User: What chemical problem does a binder face on this Dabb family protein from Microbacteriaceae?

Reply: The site is mostly helical, with nonpolar side chains lying among glutamates and hydroxyl groups. A binder has to cover the greasy parts without leaving polar groups buried and unpaired. All structures and binding effects discussed here are computed predictions, with no experimental measurements behind them.

User: The target sequence is: MIRHVVIWELLATEGPEKAAAKITITEALESLVPKIFQIRALSVNPDVGVEGNWDISLTADFDSIDDLLAYKRHPEHVIVGGVIRSLTIRRAAIDFEV

The starting minibinder, our first baseline, is: GLSEEQKERLREILESLAPIIRRLVKLGESGIKIILRIFAHIAGFLTKDEAAEFYDIAKEFFKEKGIELSDKDMEEIREAMEKSSKQ

This is the structural model for those sequences.
């Protein structure tokens, strides 16, 4: 099983706009679960607010690297990727066996 | 202008985003700012004329889905899309 972990820094820095961006990214990513059968598990977790930390994370599980790649190419994922890019400055990712 | 294939793709994007847009409208000013960023991002891949055409498609789509945005908010969306579009 492959675990895909992604973290983002948001464009919005404070207040209600940052909260709205977190809601948007969370709901967009969660909406993929019923649409992309390769997803075995998916969790989106905002940071608790420790200064200097990234803002929001994704943890998702796939049976194989091939399933992870199918997920990344999926048309619905492409749409969600665009939404996330419109709201974020930076992205980092790591994929590992579990 | 947009081809029929491009129009169909943009309508698919709007369909996928509709639940999120509806939620964002309910958040008020902060939600409108997020909507502006999303539409500006999409318009960044379009020429000025194509972005204007997509704006009209989005406006009609919002009416069809009962997504109510004020005239002021709609004008802000139009302006953001125009500014972000290719020259």
């Amino acid at each position: 099983m492959i675990r895909h972990v992604v973290i983002w820094e948001l464009l919005a820095t404070e207040g209600p706009e940052k909260a709205a961006a977190k809601i948007t990214i969370t709901e967009a990513l969660e909406s993929l679960v019923p649409k992309i059968f390769q997803i075995r598990a998916l969790s989106v977790n905002p940071d608790v607010g420790v200064e200097g930390n990234w803002d929001i994370s994704l943890t998702a599980d796939f049976d194989s690297i091939d399933d992870l790649l199918a997920y990344k190419r999926h048309p619905e994922h492409v749409i969600v990727g665009g939404v996330i890019r419109s709201l974020t400055i930076r992205r980092a990712a790591i994929d590992f066996e579990v | 202008g947009l081809s029929e294939e491009q129009k169909e793709r943009l309508r698919e994007i709007l369909e996928s985003l509709a639940p999120i847009i509806r939620r964002l409208v309910k958040l008020g000013e902060s939600g409108i700012k997020i909507i502006l960023r999303i539409f500006a991002h999409i318009a960044g891949f379009l020429t000025k004329d194509e972005a204007a055409e997509f704006y009209d498609i989005a406006k009609e789509f919002f009416k069809e889905k009962g997504i109510e945005l004020s005239d002021k908010d709609m004008e802000e969306i139009r302006e953001a899309m125009e500014k972000s579009s290719k020259q």

What do the binder mutations E12F in helix 1 and S30A in helix 2 do?

Reply: They are predicted to improve binding. Glu12 only grazes the target's Ile79, whereas Phe12 lies against Pro75, Glu76 and Ile79. The ring plausibly covers more nonpolar surface while removing a negative charge near Glu76. Ala30 keeps the serine's contact with target Pro16. Neither mutation is tested alone, and both enter the baseline.

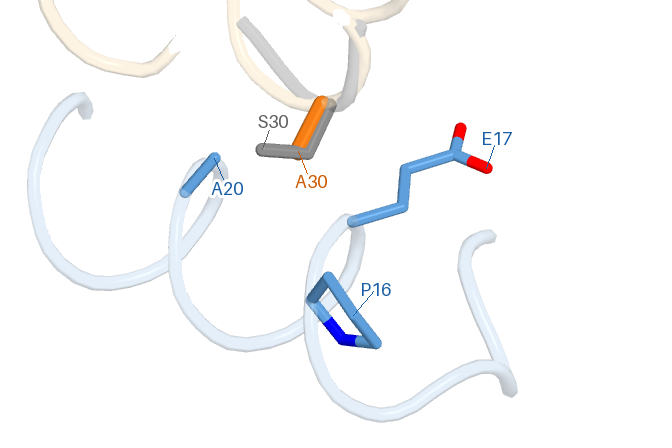
S30A near Pro16, Glu17 and Ala20, with the old side chain gray, the new one orange and target residues blue. The close-ups each come from a single predicted structure, whose polar contacts are dashed; only those that persist from model to model count as bonds in the text.

User: What about I20L in helix 1, with A30P and R37G in helix 2?

Reply: The modelled interaction gets much weaker. Gly37 loses the arginine's salt bridge to target Glu17 and its packing on Leu87, although binder Lys33 now pairs with that glutamate. Leu20 touches target Thr24 instead of Ala28. Pro30 still meets target Pro16, but proline and glycine can both destabilize a helix. The baseline stays.

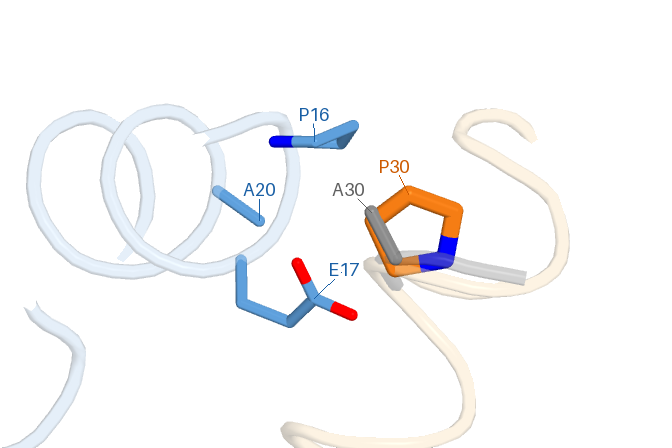
A30P beside target Pro16, Glu17 and Ala20.

User: And R23W in helix 1 with R37Y in helix 2?

Reply: This pair is predicted to impair binding severely, so it is dropped. Trp23 retains contact with target Ile23, and Tyr37 rests on target Leu11 and Leu87. However, the arginines' salt bridges to target Glu27 and Glu17 both vanish. Aromatic packing apparently cannot replace that charge pairing.

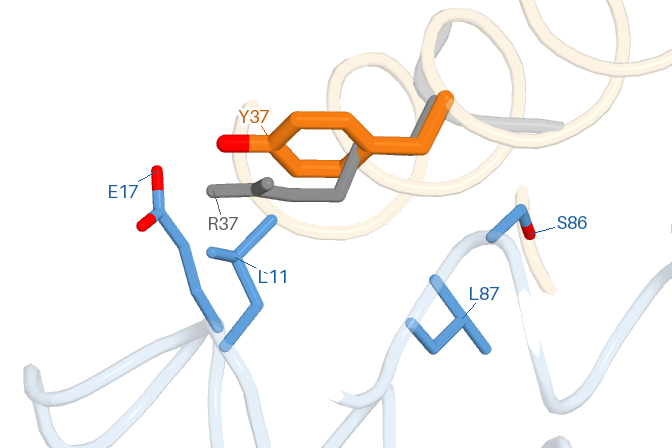
R37Y with target Leu11, Glu17, Ser86 and Leu87.

User: How does the design with L24N in helix 1 and I34V in helix 2 fare?

Reply: It is predicted to boost binding and becomes the baseline. Leu24 only skims target Ala20 and Thr24, while Asn24 hydrogen-bonds to the threonine. The shorter Val34 gives up target Ala21 but keeps Ala20, Thr24 and Leu87. Binder Leu27 also gains contact with target Ile23, though Phe12 and Leu17 lose some packing. The new hydrogen bond may outweigh those losses.

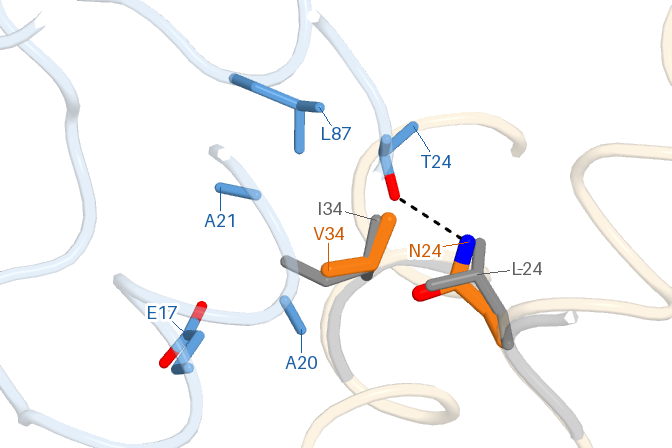
I34V and L24N among target Glu17, Ala20, Ala21, Thr24 and Leu87.

User: What happens with S16V, L17I and I20L, all in helix 1?

Reply: The modelled interaction gets stronger, and all three are carried forward. Val16 trades the serine's hydrogen bond to target Glu76 for packing on Glu76 and Ile79. Ile17, like the leucine, hardly reaches the target. Binder Ile20 only brushes the surface in this baseline, but Leu20 settles against target Thr24, Glu27, Ala28 and Val83. That closer fit suggests I20L was not the main trouble when combined with proline and glycine.

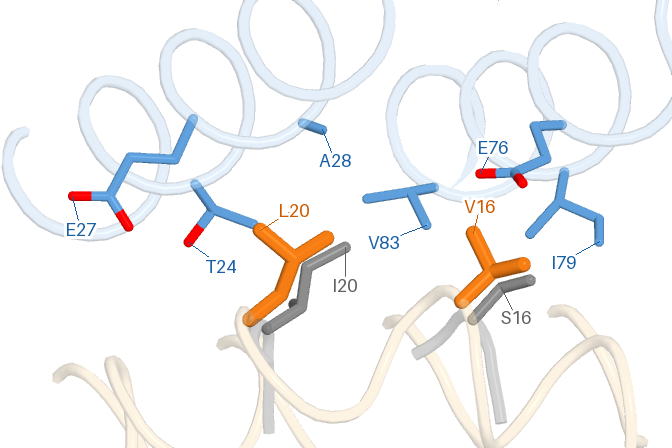
I20L and S16V with target Thr24, Glu27, Ala28, Glu76, Ile79 and Val83.

User: What do K33N and I38T do in helix 2?

Reply: They are predicted to diminish binding, leaving the baseline unchanged. Asn33 hydrogen-bonds to target Glu17, where the lysine packed, but removes a positive charge beside that acid. Thr38 loosens the isoleucine's packing on target Val83 to a faint touch. Either loss could matter.

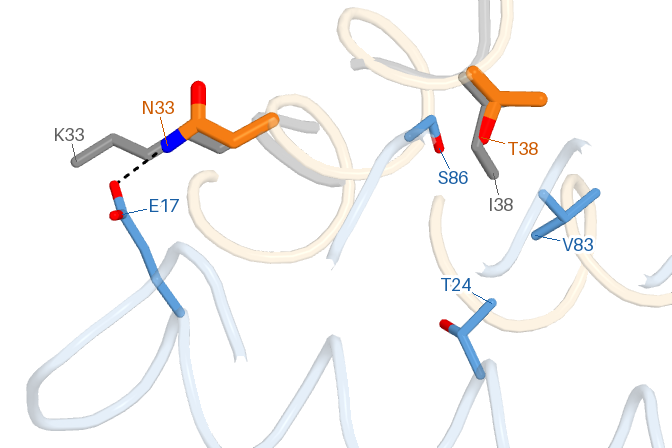
I38T and K33N near target Glu17, Thr24, Val83 and Ser86.

User: And F12T with A30I?

Reply: The modelled interaction gets weaker, so neither is kept. Thr12 only grazes target Ile79 and no longer covers Pro75 as the ring did. Ile30 adds target Glu17 to the Pro16 contact, but binder Leu27 loses target Ile23. Extra bulk at position 30 seems not to compensate.

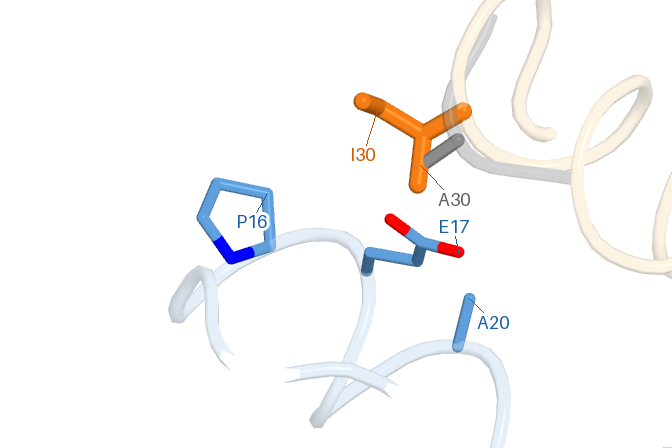
A30I next to target Pro16, Glu17 and Ala20.

User: How about N24Q with I38S?

Reply: These are predicted to impair binding greatly and are set aside. Gln24 preserves the hydrogen bond to target Thr24 and adds one to the backbone of Ala20. Yet Ser38 scarcely reaches target Val83, and binder Leu20 loses both Thr24 and Val83. Uncovering the valine probably costs more than the extra hydrogen bond returns.

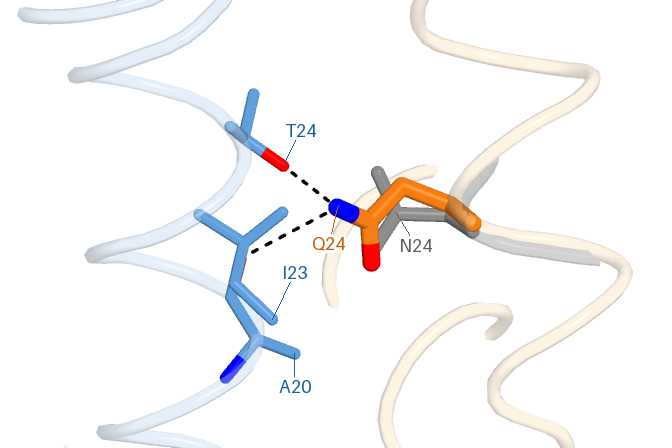
N24Q with target Ala20, Ile23 and Thr24.

User: What comes of F12E, V34A and H41I, the last in helix 2?

Reply: The modelled interaction gets far weaker, and the baseline stands. No reliable pose emerges, so the new contacts are unknown. The mutations remove the ring on target Pro75 and Ile79, shorten the valine on Ala20, Thr24 and Leu87, and replace the histidine on Gly82 and Ser86. Disturbing several supports together may be too much.

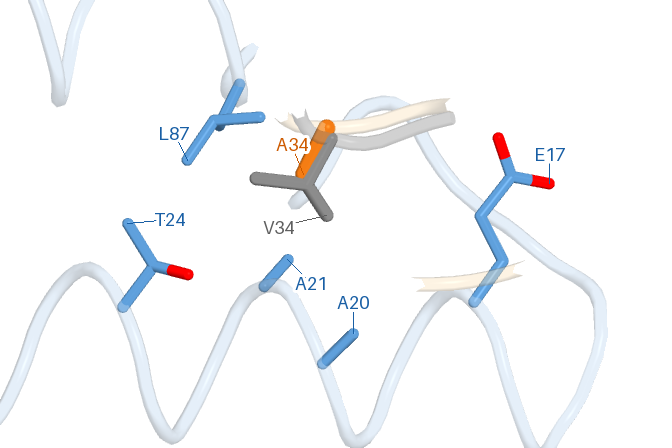
V34A amid target Glu17, Ala20, Ala21, Thr24 and Leu87.

User: What about L20D and R23Y?

Reply: They are predicted to diminish binding sharply and are not retained. The binder cannot be placed with confidence. Judging from the baseline, Asp20 would bring negative charge into a largely nonpolar patch beside target Glu27, just as Tyr23 removes that glutamate's salt-bridge partner.

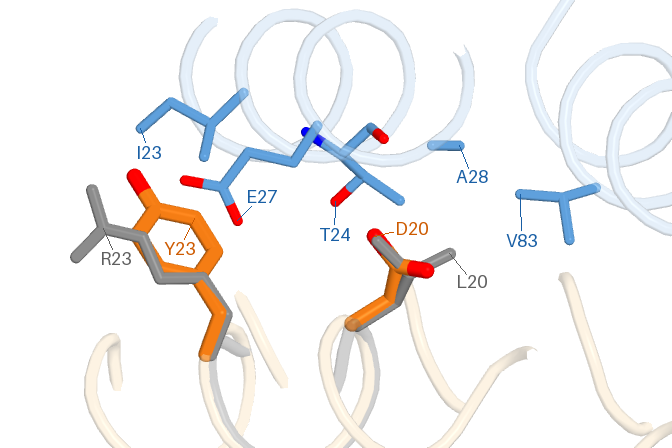
L20D and R23Y laid onto the baseline pose, with target Ile23, Thr24, Glu27, Ala28 and Val83.

User: And R23Y alongside A30V and G31D in helix 2?

Reply: This design is predicted to impair binding heavily and is discarded, with its pose uncertain. Tyrosine cannot form the salt bridge to target Glu27. Binder Ala30 and Gly31 sit by target Pro16 and Ala20, respectively, where larger residues might crowd the approach.

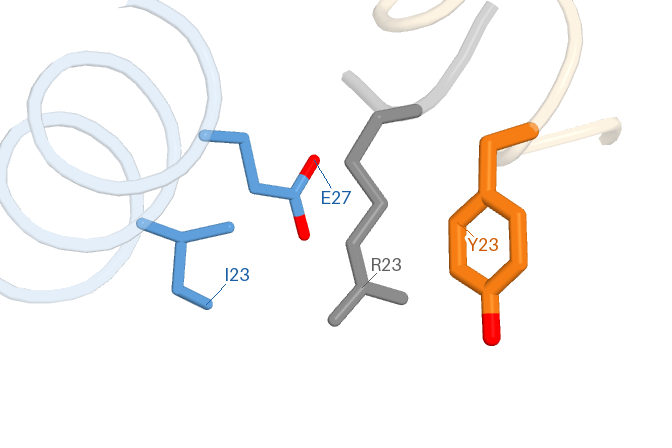
R23Y superimposed on the baseline pose beside target Ile23 and Glu27.

User: What is the effect of I38N and H41Y?

Reply: The modelled interaction gets much weaker, so the baseline holds. Tyr41 keeps target Gly82 and exchanges Ser86 for packing and a hydrogen bond with Arg85. Asn38 makes only slight contact with target Val83 and Ser86. As with threonine and serine, a polar residue here seems a poor cover for the valine, though the tyrosine may contribute to the loss.

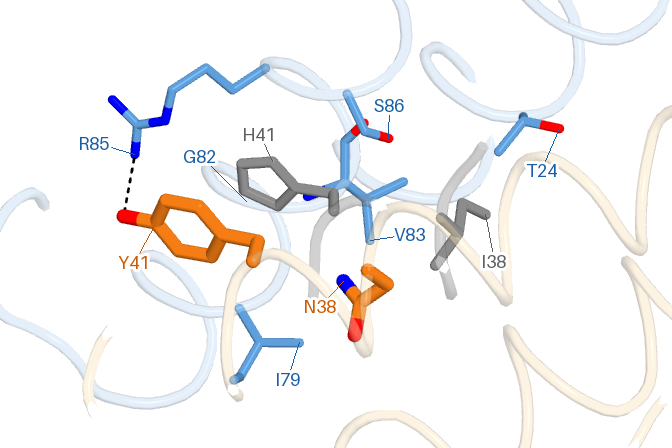
H41Y and I38N with target Thr24, Ile79, Gly82, Val83, Arg85 and Ser86.

User: How do R23I, A30N and V34Y fare?

Reply: They are predicted to diminish binding greatly and are left out. With no dependable pose, explanations are tentative. Isoleucine cannot pair with target Glu27, asparagine puts a polar group by Pro16, and tyrosine may overfill the valine's space between Ala20, Thr24 and Leu87.

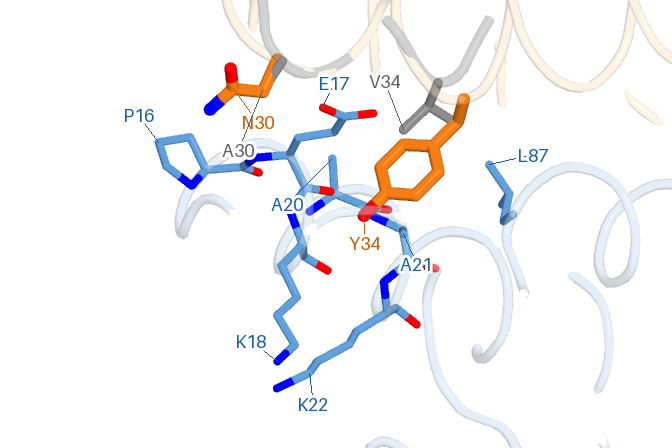
V34Y and A30N laid onto the baseline pose near target Pro16, Glu17, Ala20, Ala21 and Leu87.

User: What about I17Q with A30K?

Reply: The modelled interaction gets far weaker, and both are dropped. No convincing pose results, and the old contacts explain little: binder Ile17 only brushes target Ile79 and Val83, while Ala30 rests on Pro16. Perhaps these nonpolar surroundings suit long polar side chains poorly.

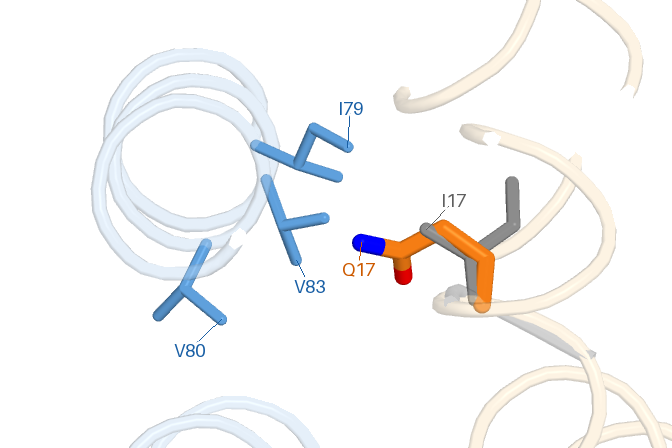
I17Q overlaid on the baseline pose by target Ile79, Val80 and Val83.

User: And R23E with V34F?

Reply: The pair is predicted to impair binding severely, so the baseline remains. The pose is unresolved, but Glu23 would face target Glu27 with a like charge in place of a salt bridge. Phe34 may be too large for the valine's spot against target Ala20, Thr24 and Leu87.

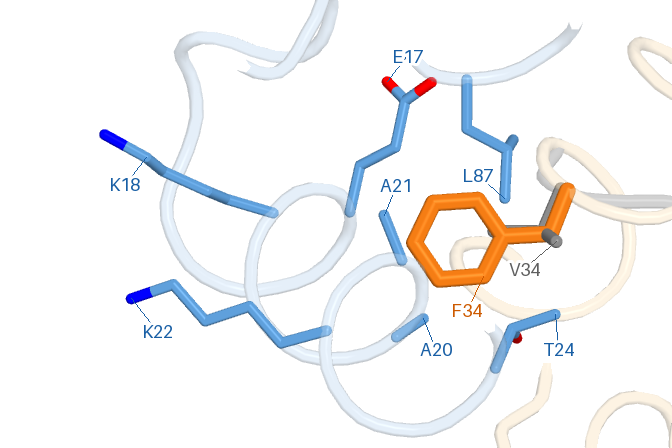
V34F laid onto the baseline pose among target Glu17, Ala20, Ala21, Thr24 and Leu87.

User: What do N24L, A30D and V34A do?

Reply: They are predicted to diminish binding steeply and are not adopted. Again the binder's placement is uncertain. Leu24 cannot hydrogen-bond to target Thr24, Asp30 would sit near the like-charged Glu17, and Ala34 may be too short to reach Leu87.

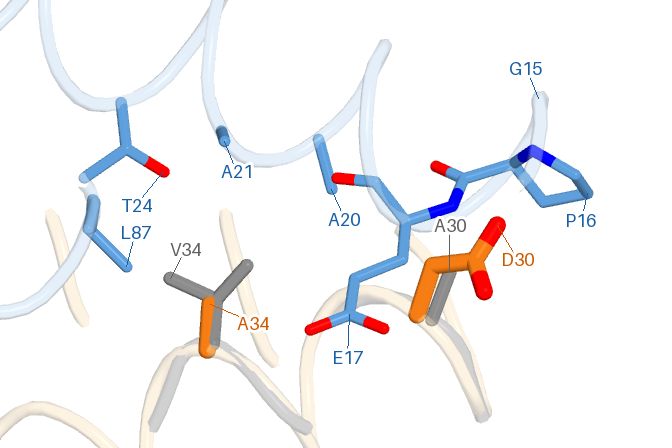
V34A and A30D placed on the baseline pose with target Pro16, Glu17, Ala20, Thr24 and Leu87.

User: How about L20I with N24L?

Reply: The modelled interaction gets weaker, and the baseline is kept. Both mutations restore starting residues. Ile20 contacts target Thr24 and Ala28 but misses Glu27 and Val83, while Leu24 loses the hydrogen bond to Thr24. Binder Leu27 also loses target Ile23. This supports leucine and asparagine as a pair without separating their effects.

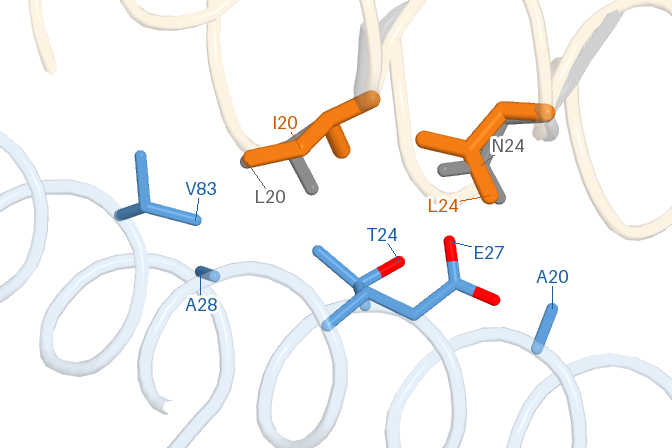
L20I and N24L with target Ala20, Thr24, Glu27, Ala28 and Val83.

User: And F12Y with H41D?

Reply: They are predicted to impair binding greatly and are not carried forward. Tyr12 keeps target Ile79 and hydrogen-bonds to Glu76, but gives up Pro75. Asp41 retains target Ser86 and loses Gly82, and binder Leu27 again loses target Ile23. Reduced packing and added negative charge could both contribute.

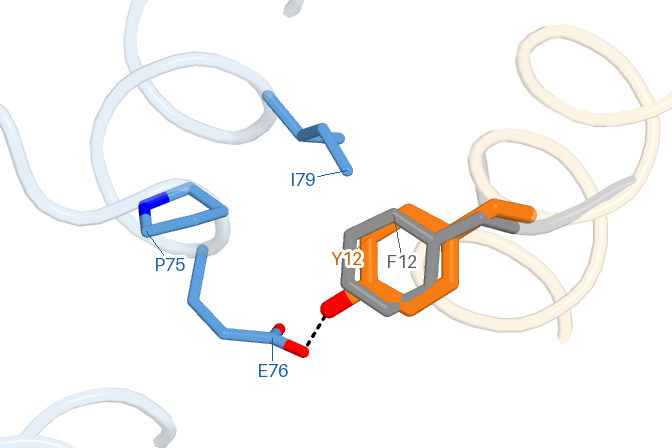
F12Y beside target Pro75, Glu76 and Ile79.

User: Which design comes out best overall?

Reply: The one carrying E12F, S16V, L17I, I20L, L24N, S30A and I34V. Its modelled interaction is far stronger than the starting design's, and its interface is predicted with confidence.

Its sequence is: GLSEEQKERLRFILEVIAPLIRRNVKLGEAGIKVILRIFAHIAGFLTKDEAAEFYDIAKEFFKEKGIELSDKDMEEIREAMEKSSKQ

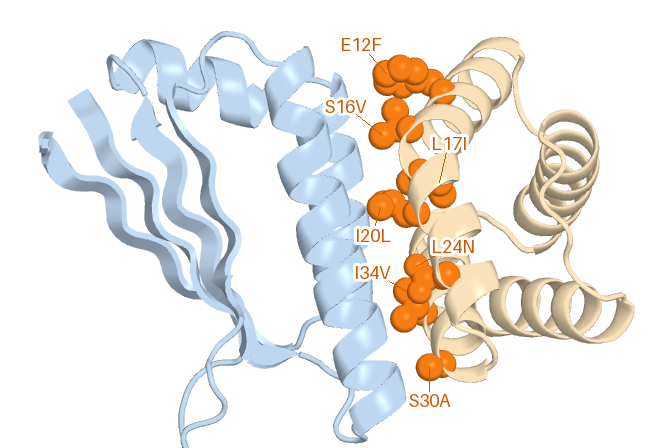
The final complex, with the target pale blue, the binder pale orange and side chains that differ from the start as orange spheres.

User: What does this target want from a binder?

Reply: The predictions favor well-fitted nonpolar packing flanked by positive charges, though no mutation is tested alone. On helix 1, binder Phe12, Ile13 and Val16 cover the target's Ile79 patch, Leu20 spans target Thr24 to Val83, and Leu27 lies on target Ala20 and Ile23. Binder Asn24 supplies a hydrogen bond to the threonine.

On helix 2, they favor a small Ala30 against target Pro16, a medium-sized Val34 by target Leu87, a nonpolar Ile38 on target Val83, and His41 over target Gly82 and Ser86. Binder Arg23 pairs with target Glu27, while binder Arg37 and Lys33 meet target Glu17.

The predictions argue against removing those arginines, placing acids near the target's glutamates, enlarging position 30, putting rings or alanine at 34, or making 38 polar. Extra hydrogen bonds do not appear to rescue designs that give up packing on Val83 or Pro75.